Student: How can a binder cover exposed hydrophobic side chains while satisfying the polar groups around them? That is the problem at this site on RecO, a bacterial DNA repair protein.

The target sequence is: MRDAETQGLVLYSRNYKEKDKLVKIFTESFGKRMFFVKNFGKSPYASSLQAFTDGKLTATINDGGFSFIEDVSEVVVYKNISSDIFINAHASYIISLADAAISDNQYDPGLYGFLKRSLELLDQGFDMEVVTNIFELQVLHRFGISLNFSECAFCHKTVGPFDFSYKFSGCLCPQHFDEDLRRSHLDPNVIYLVNLFQEISLDELKKISIKADMKLKIRQFIDGLYDEYVGIHLKSKKFLDGMSGWADIMK

The starting minibinder, 63 residues long, is: QADDEEEEIEALYEELRRLFARLGLGDKAESIIENLRENGDPDQQLEFSEILIRQLERRLRRR

A model of the two together, with the target as the first chain:
């Protein structure tokens, strides 16, 4: 048990007993911590502890059991995430994925910063599918998955077109397509874009336009990678997938 | 406690049905509610429904 100051991002909350809540916060300095908040509806911090809220915590940090909040300041509220169901669904998925990617109490200030930057871009109106795909590809290494999309797995040729092979967990150039008769048969532009997304810095991302059919192909490919190598099934992802066709309704 | 939460969720779903009907989208309401129900825990169902209600209310005000 220690008093500390740290940046923290609210991941979710759960009801606890009659009037209390448990709030999971991803802290920059101490990893994910569960905070007990007595009488949450009357807490001076209730508005500062909403989902997706980022702020400076003064807190009592416990390694075993619940932690406790003494003060929250410098609060950032993401207005568009909180008011648009599509932006909210993407943010919810990204948060759930970050939560799944590390253990509780695991020190990972890099993932904290990456998660925060991803939410900032979503809130600023960047392409939510592109931001989500970048997050999905760049977080893979926290699941122990390292995939190379920049070269052929056999000859290391760096000039495409490439296809993807689950058998070899890598790309194949045309000279080596016959090494996997069950290769993915991807549009080569999918591999090109996935490689860019895997390497890009979010600080260098520009607002871009990708055609809807290409976004669908990229989505299907990333889904396949997750099904094969990660094997998690998040309700937030299923909700997002179930939103197909909602955009025309909500316009 | 759990019964109250279920009642709140169903009240939000009824409000969603009314808002979709006012937008001329009543035939779409049940598929959207089913996604909420199948793919959200109770807290997520409350949160997503409240966001969606506010978003639809803003759309109605623009019309």

Tutor: All structures and binding effects here are computed predictions, not experimental findings. The binder's second helix lies against target F239, W246 and I249, and its third against target S83, D84, I85, N88 and M250. Each design makes replacements in the best binder so far, the incumbent, and is compared with it.

Student: What does N39F do in the second helix?

Tutor: Predicted affinity is lower. Phenylalanine touches target K238 and F239, just as asparagine does, so the ring finds no new partner. The contacts alone do not explain the loss.

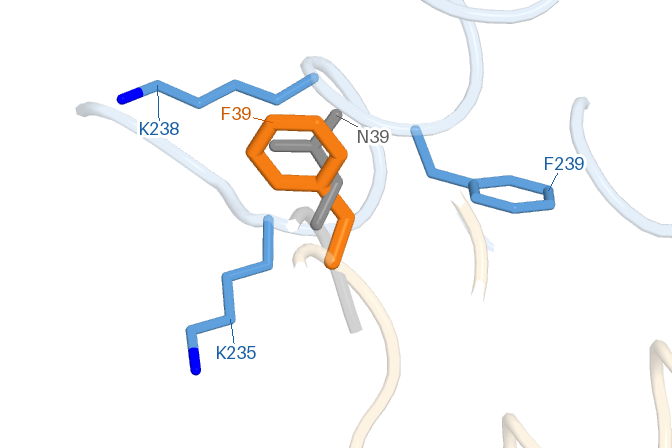
N39F beside target K235, K238 and F239, with the old side chain gray, the new one orange and target residues blue. Dashes in these pictures mark polar contacts in a single prediction; a bond that most other predictions lack is treated as absent in the text.

Student: What about D27G+I32L+E47V?

Tutor: Predicted binding is about the same, so the incumbent stays. In the second helix, L32 keeps target W246 but trades I249 for M243, plausibly an even hydrophobic exchange. Binder position 27 has no lasting contact either way, and 47 remains at the fringe of the interface.

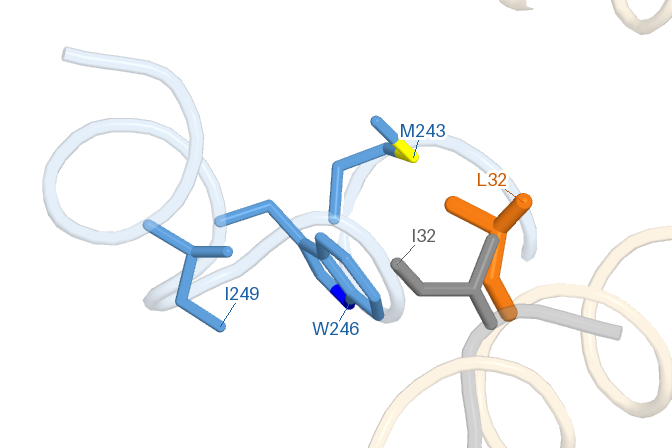
I32L with target M243, W246 and I249.

Student: And I32Y+L52A?

Tutor: This design is expected to be a weaker binder. Y32 keeps target W246 and reaches I85, but gives up I249. In the third helix, alanine loses leucine's contact with target M250. Reduced hydrophobic coverage there may matter, though neither replacement is tested alone.

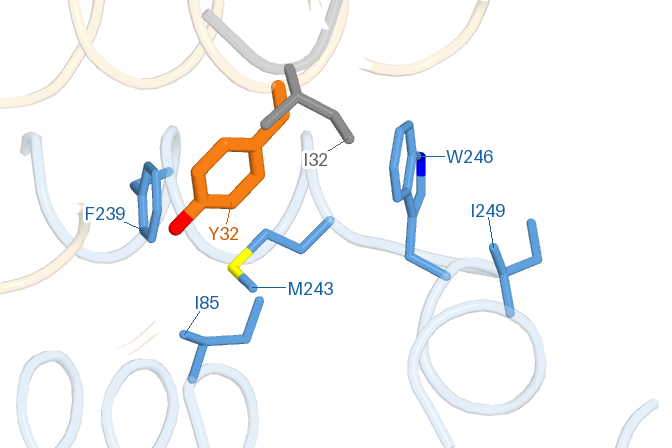
I32Y among target I85, F239, M243, W246 and I249.

Student: How does Q1N+L56R fare?

Tutor: It comes out far behind in the prediction. No reliable bound arrangement emerges, so new contacts cannot be read. In the incumbent, Q1 only grazes RecO, while L56 in the third helix rests on target M250. Putting a charge against that methionine is a plausible cause.

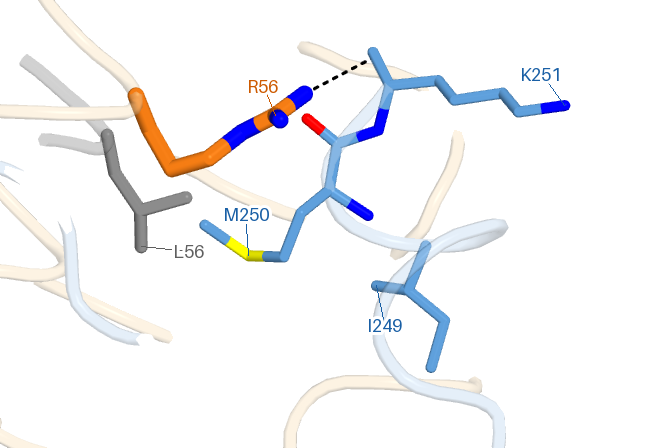
L56R near target I249, M250 and K251.

Student: What happens with N39L+D43Y+Q55Y?

Tutor: It is predicted to bind more weakly. In the third helix, Q55 hydrogen-bonds to target D84 and the I85 backbone, whereas tyrosine bonds to the backbone of target M250 and K251. L39 loses target K238, and binder L56 and R58 lose contacts too. Gains such as a hydrogen bond from Y43 to target N15 apparently fail to compensate.

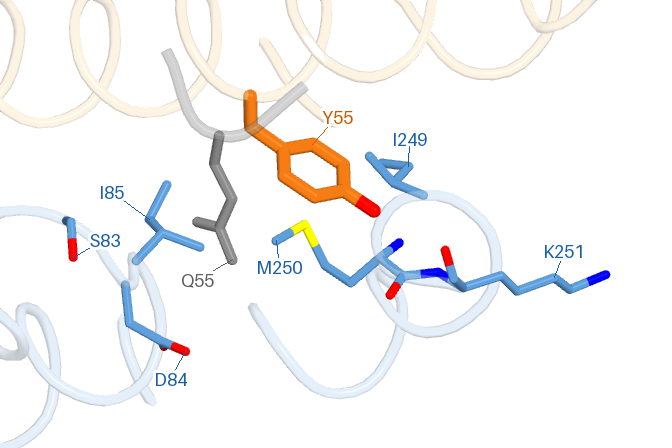
Q55Y with target D84, I85, M250 and K251.

Student: What does E47Q do by itself?

Tutor: Predicted affinity is higher, and this becomes the incumbent. Glutamate at this third-helix position only brushes target A51, F52 and N88. Glutamine hydrogen-bonds to that N88, and neighboring binder F48 gains contact with target S92. The amide has similar reach, no charge and a hydrogen-bond donor, which probably suits this polar edge.

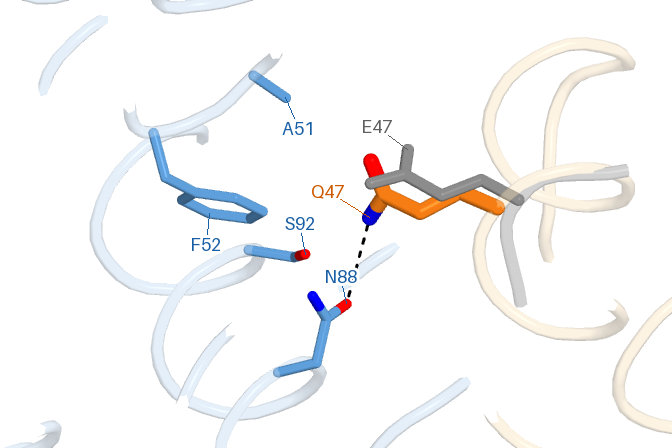
E47Q beside target A51, F52, N88 and S92.

Student: And K28V+Q55N on top of that?

Tutor: Predicted binding is much weaker. Valine keeps lysine's contact with target I249. Asparagine, one carbon shorter than glutamine, loses the bond to the target I85 backbone and the packing against D84 and M250. Binder Q47 also loses its bond to target N88. Insufficient reach at 55 is a reasonable inference, although K28V may contribute.

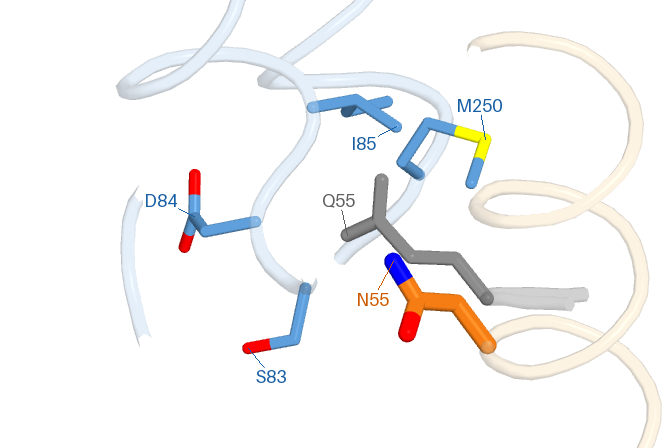
Q55N with target S83, D84, I85 and M250.

Student: What about L56Y+R59V, toward the end of the third helix?

Tutor: That is expected to be a much weaker binder. Y56 still lies against target M250, but valine's side chain cannot make arginine's hydrogen bonds to the backbone of target I249 and K251. Binder L52 also slips off target M250. The lost bonds may loosen this end, but the two replacements cannot be separated.

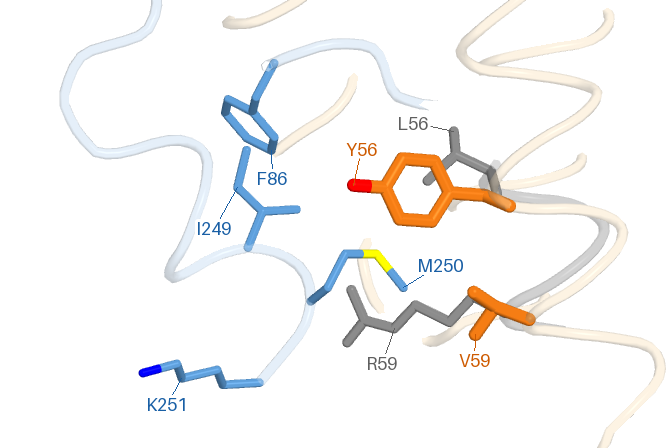
L56Y+R59V near target I249, M250 and K251.

Student: How does L36P+L56F compare?

Tutor: Predicted affinity is essentially unchanged, and neither replacement is kept. P36 retains leucine's contact with target F239, and F56 likewise retains target M250, suggesting that another hydrophobic side chain can serve at 56. Proline usually strains a helix, and the contacts do not explain why it is tolerated here.

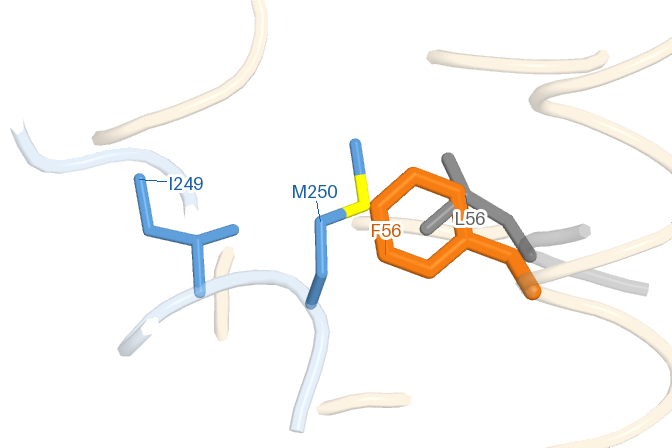
L56F beside target I249 and M250.

Student: What comes of R18D+K28R+D41T?

Tutor: It comes out ahead in the prediction, and all three are carried forward. In the second helix, R28 keeps lysine's contact with target I249 and adds a salt bridge to D248 and a hydrogen bond to the G245 backbone. Binder F20 also gains target I249. D18 has no lasting contact, and loop position 41 still only skims target K235. Arginine's broad, hydrogen-bonding tip is therefore the likeliest contributor, though it is not isolated.

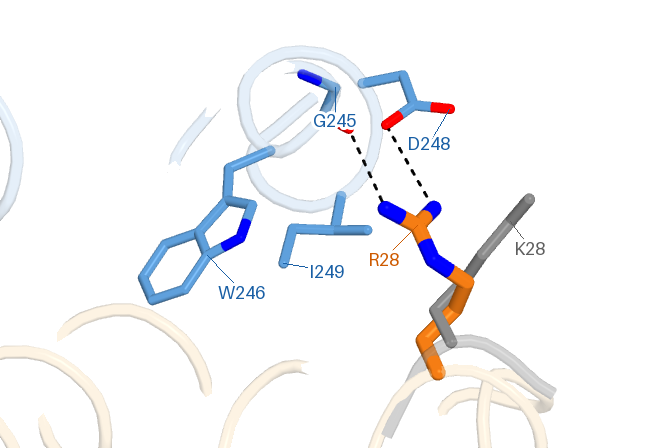
K28R with target G245, W246, D248 and I249.

Student: And E5K+N39T+D43H?

Tutor: Predicted affinity is far lower. In the first helix, K5 loses glutamate's hydrogen bond to target N15. T39 only grazes the target where asparagine sits against K238 and F239, and binder position 43 stays marginal. Either lost interaction could matter.

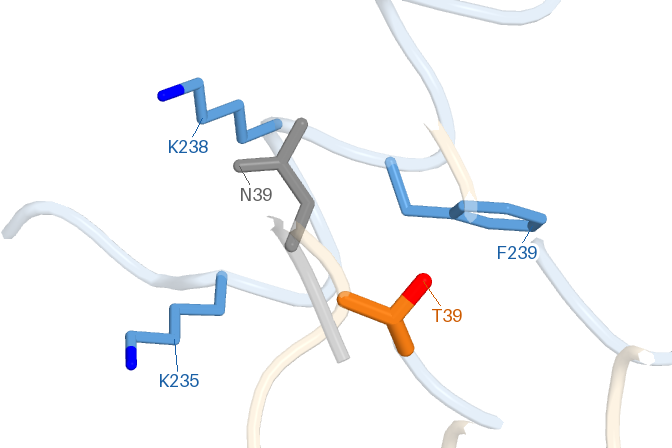
N39T near target K235, K238 and F239.

Student: What does Q1M+N39L+Q55N give?

Tutor: This design is predicted to bind much more weakly. L39 again loses target K238. N55 bonds to the backbone of target S83 instead of I85, and M1 has no lasting contact. New salt bridges from binder E38 and D43 to target K238 and K21 do not rescue it, which suggests that polar contacts are not interchangeable.

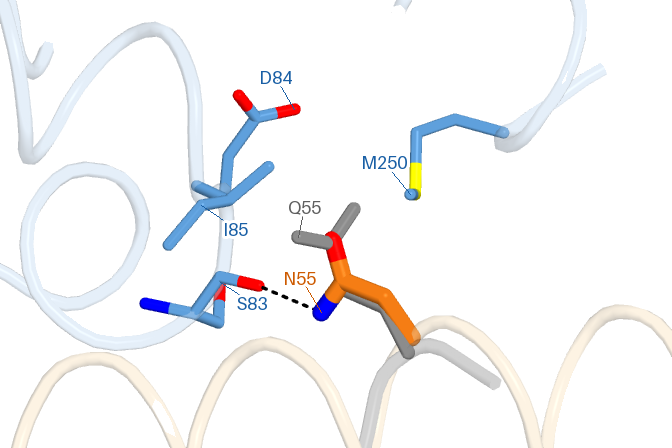
Q55N beside target S83, D84, I85 and M250.

Student: How about F20L+N39D?

Tutor: It falls far behind in the prediction. In the first helix, L20 loses phenylalanine's contact with target I249, and binder R28 loses that partner too. D39 keeps target F239 but drops K238, despite their opposite charges. Binder N35 also loses a bond to the target G242 backbone. Both replacements may carry a cost.

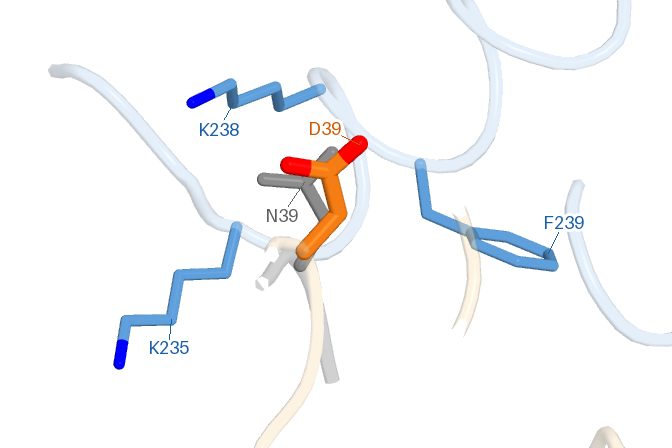
N39D with target K235, K238 and F239.

Student: What is the effect of Q1S+F48Y?

Tutor: Predicted binding is stronger, making this the incumbent. In the third helix, Y48 keeps phenylalanine's contacts with target I85, S92 and F239, though not N88. Binder Q47 gains a hydrogen bond to target S92, and binder R54 one to the target S82 backbone. S1 has no lasting contact, so tyrosine is the likelier cause, though unproven. A ring with a hydroxyl may suit this boundary between oily and polar surface.

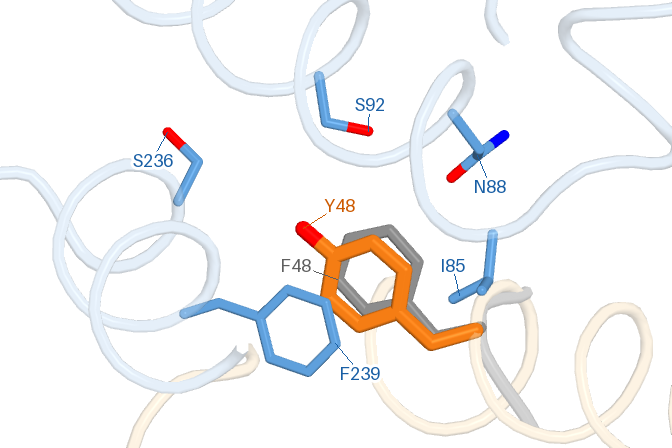
F48Y among target I85, N88, S92, S236 and F239.

Student: And Y48F+Q55P?

Tutor: Predicted affinity is much lower, so the incumbent stands. Proline keeps target M250 but loses D84 and the bond to the I85 backbone. The binder shifts, F48 trades target S92 for N88 and M243, and binder Q44 takes over Q47's hydrogen bonds. Proline may distort the helix, with the reversal at 48 possibly adding to the cost.

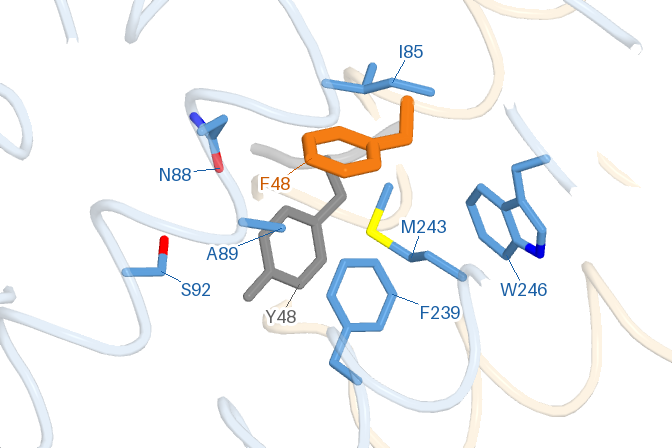
Y48F with target I85, N88, S92, F239 and M243.

Student: Which design is best overall?

Tutor: The one carrying Q1S+R18D+K28R+D41T+E47Q+F48Y. It is predicted to bind far more tightly than the start, with a confidently modelled interface.

Its sequence is: SADDEEEEIEALYEELRDLFARLGLGDRAESIIENLRENGTPDQQLQYSEILIRQLERRLRRR

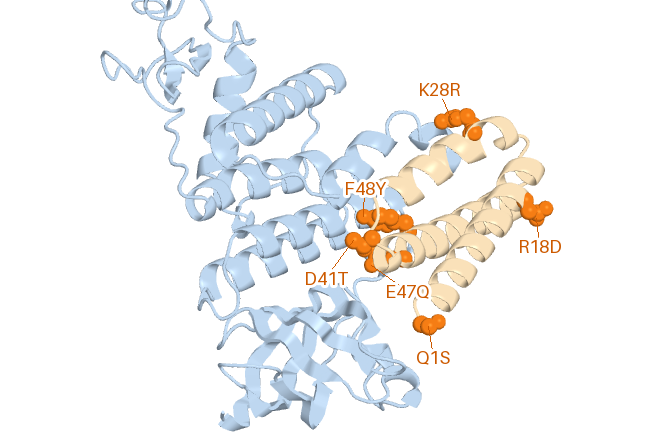
The final complex, with the target pale blue, the binder pale orange and side chains that differ from the start as orange spheres.

Student: So what does this target want from a binder?

Tutor: The predictions favor a hydrophobic center. Binder F20, L25 and I32 cover target I249, I32 and L52 meet target W246, L36 lies on target F239, and L52 and L56 cover target M250. Binder I51 and an aromatic residue at 48, tyrosine in the best design, sit against target I85.

Around that center, they favor well-placed amides: Q47 for target N88 and S92, Q55 for the target I85 backbone, N35 for the backbone of target F239 and G242, and N39 against target K238 and F239. Arginines at 28, 54, 58 and 59 bond to the target backbone. R28 keeps that role in the final model, although its salt bridge is absent.

The predictions argue against replacing N39 or Q55, shrinking F20, L52 or R59, and putting a charge at 56. Apart from N39F, those warnings rest on combined replacements, so the clearest single lesson is the predicted preference for glutamine over glutamate at 47.